Researcher: This site on the Activator of Hsp90 ATPase homologue 1/2-like C-terminal domain-containing protein mixes oily and charged side chains across strands, loops and a helix. How does a 71-residue minibinder cover the first kind while accommodating the second?

The target is: MSDTSIAVTRILDATPDAIFDVLSNPERHHEIDGSGTVVSDDHTDRVQAVGDVFRMNMSTEAMGDYQTDNHVIGFDQNKLIAWKTAPAGEEPPGWQWVWELNATDSSTTEVTLSYDWSAMDPKLAQKLGMPVISHDDLEASLKKLGATAGP

The starting binder is: EEERRRRQRIVIQFYLMVFSMNPEKVEEMREDPAAAFEEIKDIFREFFPDVDEEVIEEALRELFERVRAAQ

Co-folded model of the target and the binder:
Amino acid sequence: MSDTSIAVTRILDATPDAIFDVLSNPERHHEIDGSGTVVSDDHTDRVQAVGDVFRMNMSTEAMGDYQTDNHVIGFDQNKLIAWKTAPAGEEPPGWQWVWELNATDSSTTEVTLSYDWSAMDPKLAQKLGMPVISHDDLEASLKKLGATAGP
Amino acid sequence: EEERRRRQRIVIQFYLMVFSMNPEKVEEMREDPAAAFEEIKDIFREFFPDVDEEVIEEALRELFERVRAAQ
Repeated sequence: MSDTSIAVTRILDATPDAIFDVLSNPERHHEIDGSGTVVSDDHTDRVQAVGDVFRMNMSTEAMGDYQTDNHVIGFDQNKLIAWKTAPAGEEPPGWQWVWELNATDSSTTEVTLSYDWSAMDPKLAQKLGMPVISHDDLEASLKKLGATAGP
Repeated sequence: EEERRRRQRIVIQFYLMVFSMNPEKVEEMREDPAAAFEEIKDIFREFFPDVDEEVIEEALRELFERVRAAQ
């Protein structure tokens, strides 16, 4: 674990295509969010390529409702999907989410979720108190993904 | 003018959300609100200088009200 990233790995009882079907569909992301902040998508389409942007409706107790834009930076069908989160309509500050899928047998997949803020201005990251998503939150997301994508 | 202020509020709300997700920062807001208020304004002055301070202050008052009400 580096100073600017957290990665968690879990073997899920689901195929890569079942898992990727959830991850590439922002409409389903509220089902797998371990942080408790994702409410719903805002009129999204399934992610198909690097450069796609999907908008999400978010909520926290402290801030109430807000929106994010997620800029897809990695897409390899059934193997990898990645995006950077930004204020709606604005540039990403630099943290990113990377999902990597590796089939382990005919019915199970090793999934790694990486939360990486190394591209942020380091002074800004320090002042904002990065990371703001915990290892436990990432573990919860993987567990929910397995439950959502599984048989 | 109105579009510019709307964009400013979106940017401010996003970064206040990030700040407020850190439990230690939320506790600082409760224990010493004046110091937390200035700390957050300093972040915006340094990193987002195009955002009007009056818009930042309005959003901060709302945030501090929510933080206080949550306890």

Modeller: All the structures and binding outcomes here are computed, not measured. Each mutant is compared with the reference, the best design so far.

Researcher: How does F19Y affect recognition of the target?

Modeller: Predicted recognition improves, so this becomes the reference. In the binder's first helix, Phe19 only grazes target Lys127 and Leu128, whereas Tyr19 settles against Leu128. Binder Lys25 also gains a hydrogen bond to the Lys127 backbone. A ring with a polar tip may suit this border between oily and polar groups.

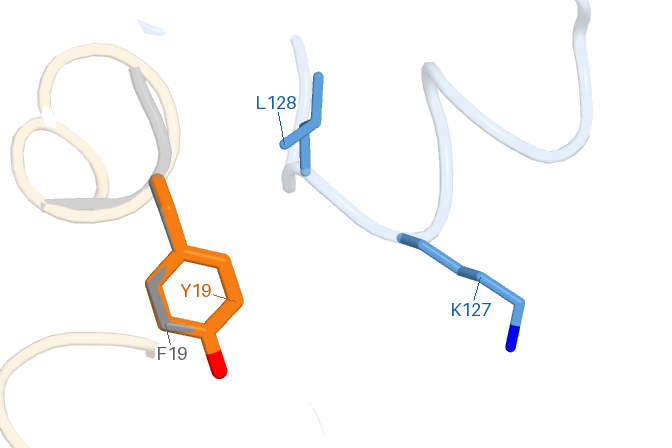
F19Y beside target Lys127 and Leu128, with the old side chain gray, the new one orange and target residues blue. These views use one predicted model apiece and draw its polar contacts as dashes; the text follows the consensus of the predictions, so the two can differ.

Researcher: How does binding shift, if at all, with F48Q and A70D?

Modeller: It shifts downward in the prediction. The binder's loop residue Phe48 loses its hold on target Leu124, and position 70, in the fourth helix, leaves target Glu61. Glutamine is a poor partner for leucine, and aspartate may repel glutamate, so either could be responsible.

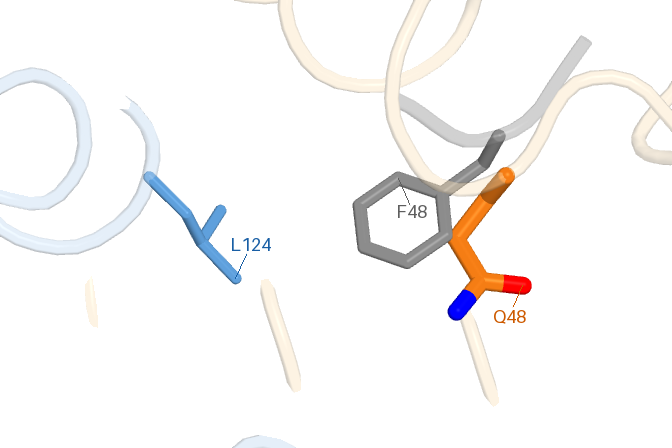
F48Q with target Leu124.

Researcher: Will E46N with F47Y let the binder engage more strongly?

Modeller: No, less strongly, by prediction. In the binder's third helix, neutral Asn46 gives up the salt bridge to target Lys123. Tyr47 still lies against target Lys123 and Leu124 but misses Lys127, which Phe47 reaches.

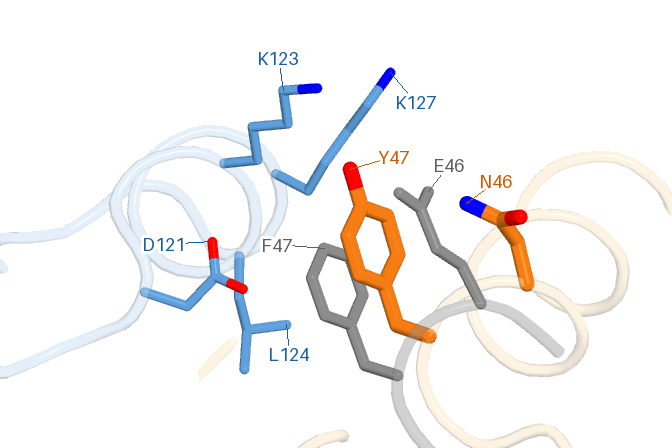
F47Y and E46N near target Asp121, Lys123, Leu124 and Lys127.

Researcher: Would you keep or drop F48M with L63F?

Modeller: Drop it; predicted binding suffers. Met48 is oily, yet it too fails to hold target Leu124, suggesting that the ring's shape matters. In the fourth helix, binder Phe63 retains target Met63 but loses Ala62.

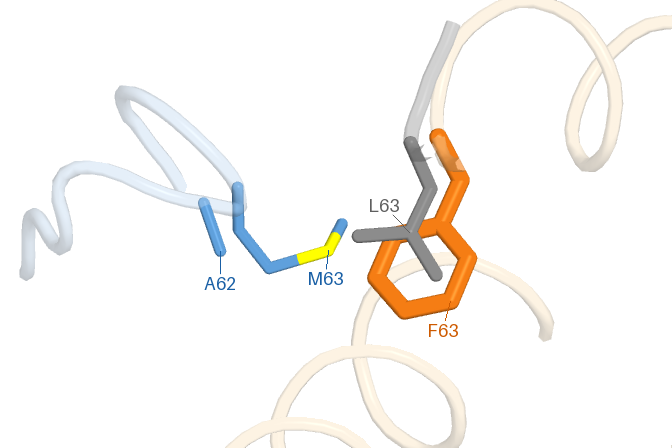
L63F beside target Ala62 and Met63.

Researcher: What do I10E and M21Q do to recognition?

Modeller: Predicted recognition suffers badly. Binder Ile10 rests on target Pro87 and Ala88, which Glu10 merely brushes. Gln21 still meets target Val132, as Met21 does. Both replacements put polar groups from the first helix against nonpolar surface, probably shedding water without compensation.

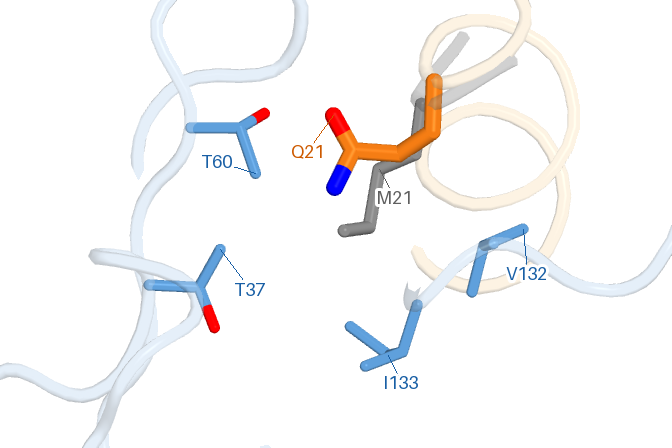
M21Q with target Thr37, Thr60, Val132 and Ile133.

Researcher: Which way does binding shift with R7K, M17L and R66F?

Modeller: Downward, as modelled. Binder position 7 only skims target Glu90 either way, and Leu17 adds target Thr60 to its contacts with Met63 and Tyr66. In the fourth helix, Phe66 cannot make Arg66's hydrogen bond to the target's Met63 backbone. That is a plausible cost, although binder Gln13 picks up a bond there.

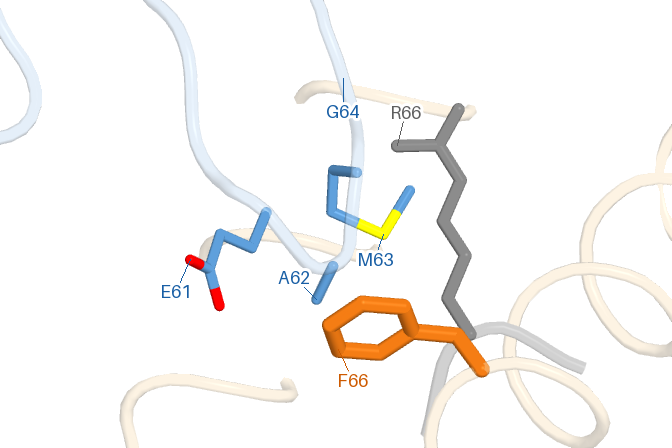
R66F near target Glu61, Ala62, Met63 and Gly64.

Researcher: Will V18A with L63V strengthen engagement?

Modeller: No, the model has it weakening. Binder Val18 sits among target Trp95, Leu128 and Val132, and alanine no longer reaches Val132. Binder Val63 loses target Ala62. Both smaller side chains probably leave gaps.

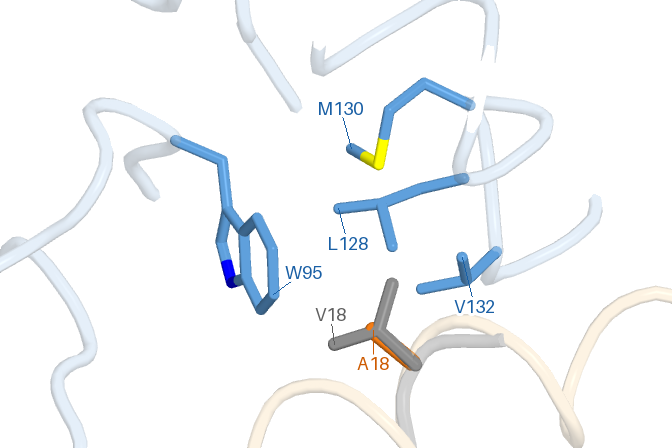
V18A among target Trp95, Leu128, Met130 and Val132.

Researcher: Would you keep V11Y paired with V18A?

Modeller: Drop it; predicted binding falls sharply. Binder Tyr11 lies against target Glu90 as valine does, but Ala18 now hardly reaches its three oily neighbours. Two setbacks sharing V18A suggest that position needs bulk, though neither isolates it.

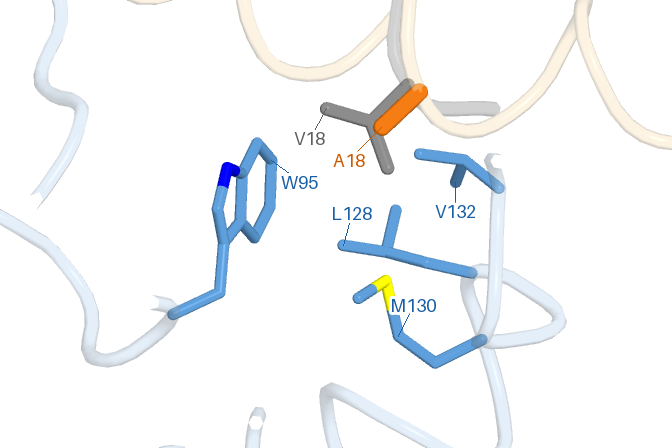
V18A with target Trp95, Leu128, Met130 and Val132.

Researcher: How is recognition affected by V11R and K25R?

Modeller: It suffers in the prediction. Binder Arg11 touches target Glu90 without forming a salt bridge. In the second helix, Arg25 extends lysine's single backbone bond to target Gln126, Lys127 and Leu128, while binder Asn22 loses its bond to target Gly129. The contacts, richer overall, don't explain the decline.

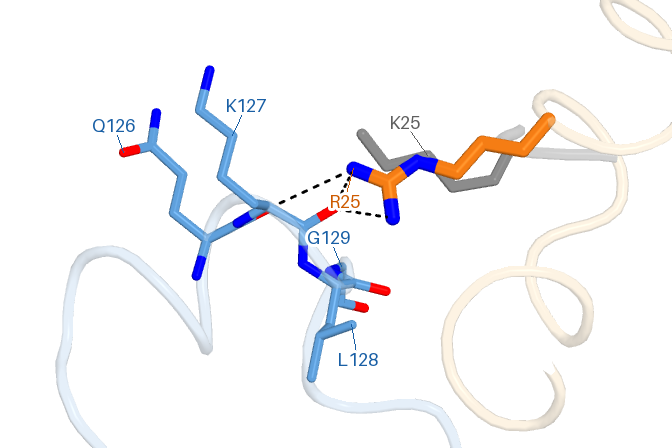
K25R beside target Gln126, Lys127, Leu128 and Gly129.

Researcher: Does binding shift with I43Q?

Modeller: It shifts far downward in the model. Ile43, in the binder's third helix, lies against target Lys127, which glutamine scarcely meets. Lysine's hydrocarbon stem probably favors an oily partner. Binder Ile10 and Asn22 also lose contacts, hinting that the whole binder sits differently.

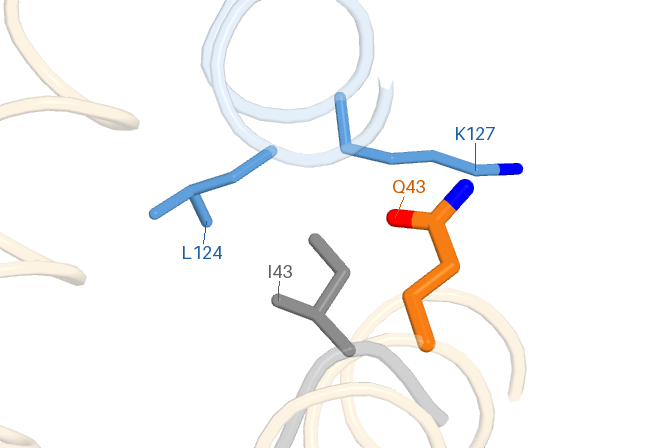
I43Q near target Leu124 and Lys127.

Researcher: Will M17A with E31R make the binder engage more strongly?

Modeller: Yes, more strongly by prediction, and both enter the reference. Binder Ala17 retains methionine's contacts with target Met63 and Tyr66, and Tyr15 gains target Pro87, although Lys25 and Ala70 lose their contacts. Position 31, in the second helix, has no lasting contact before or after. A smaller residue 17 may let the first helix sit closer, but the charge reversal could also contribute.

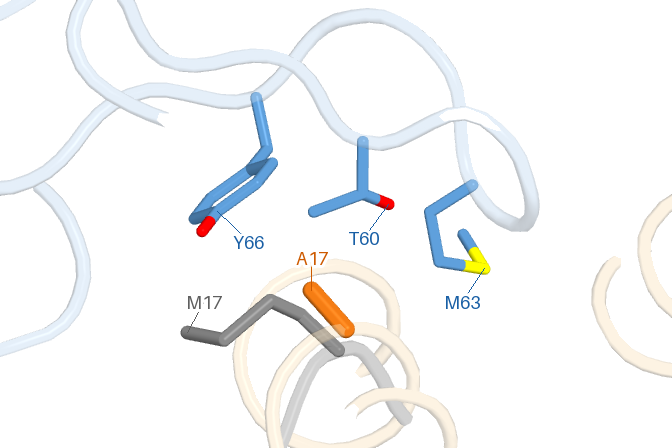
M17A with target Thr60, Met63 and Tyr66.

Researcher: Keep or drop F47L, F48Q and R66E?

Modeller: Drop them; predicted binding suffers greatly. Binder Leu47 loses target Lys123, Gln48 loses Leu124, and the neighbouring Glu46 salt bridge disappears. Binder Glu66 cannot donate arginine's hydrogen bonds, which in this reference go to the backbone of target Glu61 and Ala62. Two separate patches erode together.

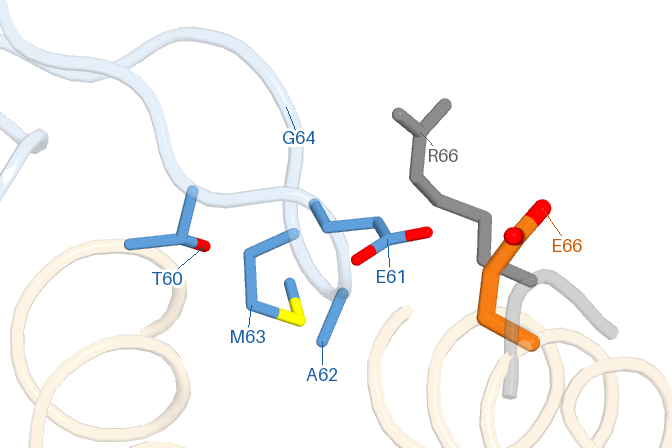
R66E near target Thr60, Glu61, Ala62, Met63 and Gly64.

Researcher: What happens to recognition with R7L and R66L?

Modeller: Modelled recognition suffers. Binder Leu7 forfeits the salt bridge Arg7 now makes with target Glu90. Leu66 still covers target Ala62 and Met63 but forms no hydrogen bonds, so packing alone may not suffice there.

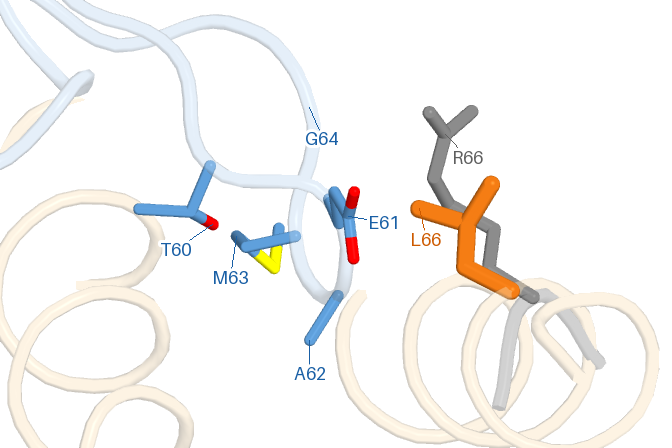
R66L beside target Thr60, Glu61, Ala62, Met63 and Gly64.

Researcher: How does binding shift with Y15K and F47N?

Modeller: Steeply downward in the prediction, with no reliable placement of the binder, so the new contacts are unknown. In the reference, binder Tyr15 spans target Pro87, Pro93 and Leu128, while Phe47 covers Lys123 and Leu124. Removing both rings presumably sacrifices too much nonpolar contact.

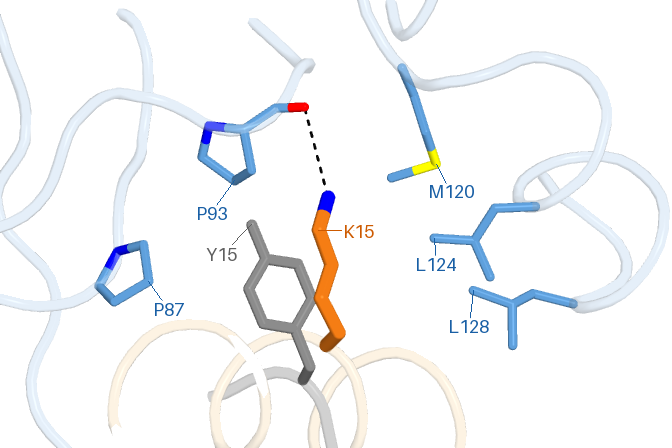
Y15K with target Pro87, Pro93, Met120, Leu124 and Leu128.

Researcher: Will E1S, Q13R and A59Q give stronger engagement?

Modeller: Yes, it is predicted to strengthen, and all three join the reference. Binder Arg13, in the first helix, keeps glutamine's packing on target Met63 and adds hydrogen bonds to the backbone of Met63 and Asp65. Terminal Ser1 stays clear of the target, and Gln59, in the fourth helix, just brushes target Met63. Arginine's long reach is the likeliest explanation, though it isn't isolated.

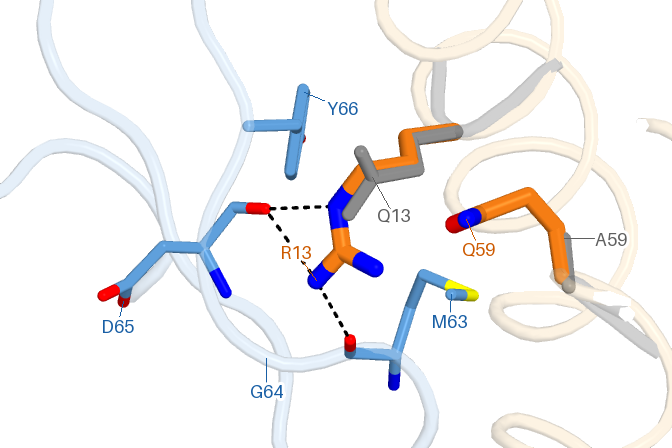
Q13R and A59Q near target Met63, Gly64, Asp65 and Tyr66.

Researcher: Would you keep R7E, V11I and E46Q?

Modeller: Either way; predicted binding barely shifts, so the reference stands. Binder Ile11 meets target Glu90 as valine does, while Glu7 and Gln46 abandon the salt bridges to target Glu90 and Lys123. Those bridges may be worth little, unless isoleucine offsets their loss.

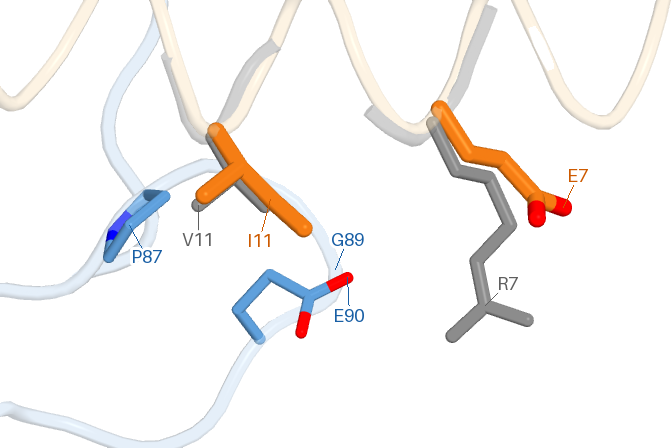
V11I and R7E beside target Pro87, Gly89 and Glu90.

Researcher: What does I10R do to recognition?

Modeller: It looks essentially the same in the model, and the reference is unchanged. Binder Arg10 only grazes target Pro87 and Ala88, and Phe14 loses target Pro93. Isoleucine's packing seems dispensable here, which cautions against blaming position 10 alone for the I10E and M21Q result.

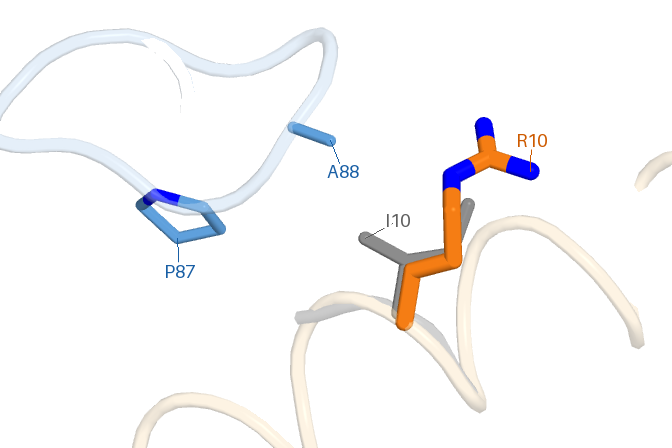
I10R with target Pro87 and Ala88.

Researcher: Does L63I shift binding?

Modeller: It doesn't shift appreciably in the prediction, so leucine stays. Binder Ile63 keeps both target Ala62 and Met63, unlike phenylalanine or valine, suggesting that size matters more than branching.

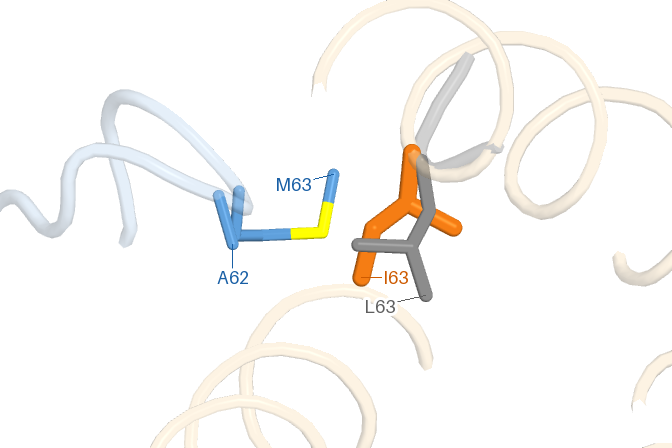
L63I beside target Ala62 and Met63.

Researcher: Which design comes out best?

Modeller: The one carrying E1S, Q13R, M17A, F19Y, E31R and A59Q. Its predicted binding is far better than the start's, with a confidently modelled interface.

Its sequence is: SEERRRRQRIVIRFYLAVYSMNPEKVEEMRRDPAAAFEEIKDIFREFFPDVDEEVIEEQLRELFERVRAAQ

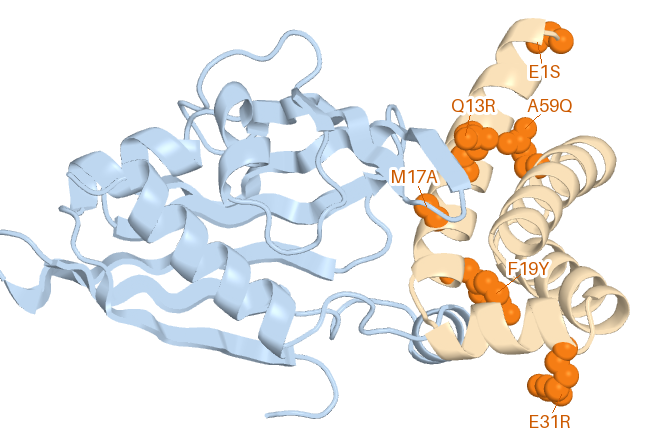
The final complex, with the target pale blue, the binder pale orange and side chains that differ from the start as orange spheres.

Researcher: What does this target want from a binder?

Modeller: The predictions favor a nonpolar first helix face. Binder Phe14, never replaced, spans the target's surface around Pro87, Pro93 and Trp95, supported by Tyr15, Val18, Tyr19 and Met21, with room for a small residue at 17. Binder Ile43, Phe47 and Phe48 cover the target's helix at Lys123, Leu124 and Lys127, and binder position 63 suits leucine or isoleucine. Arginines at binder positions 13 and 66 supply hydrogen bonds to the target's backbone from Glu61 to Asp65.

Binder positions 7, 10 and 46 look more tolerant. The predictions argue against a polar residue at 43 and, less directly because the replacements come in combination, against shrinking Val18, making 21 polar, removing the rings at 15, 47 and 48, or giving up Arg66.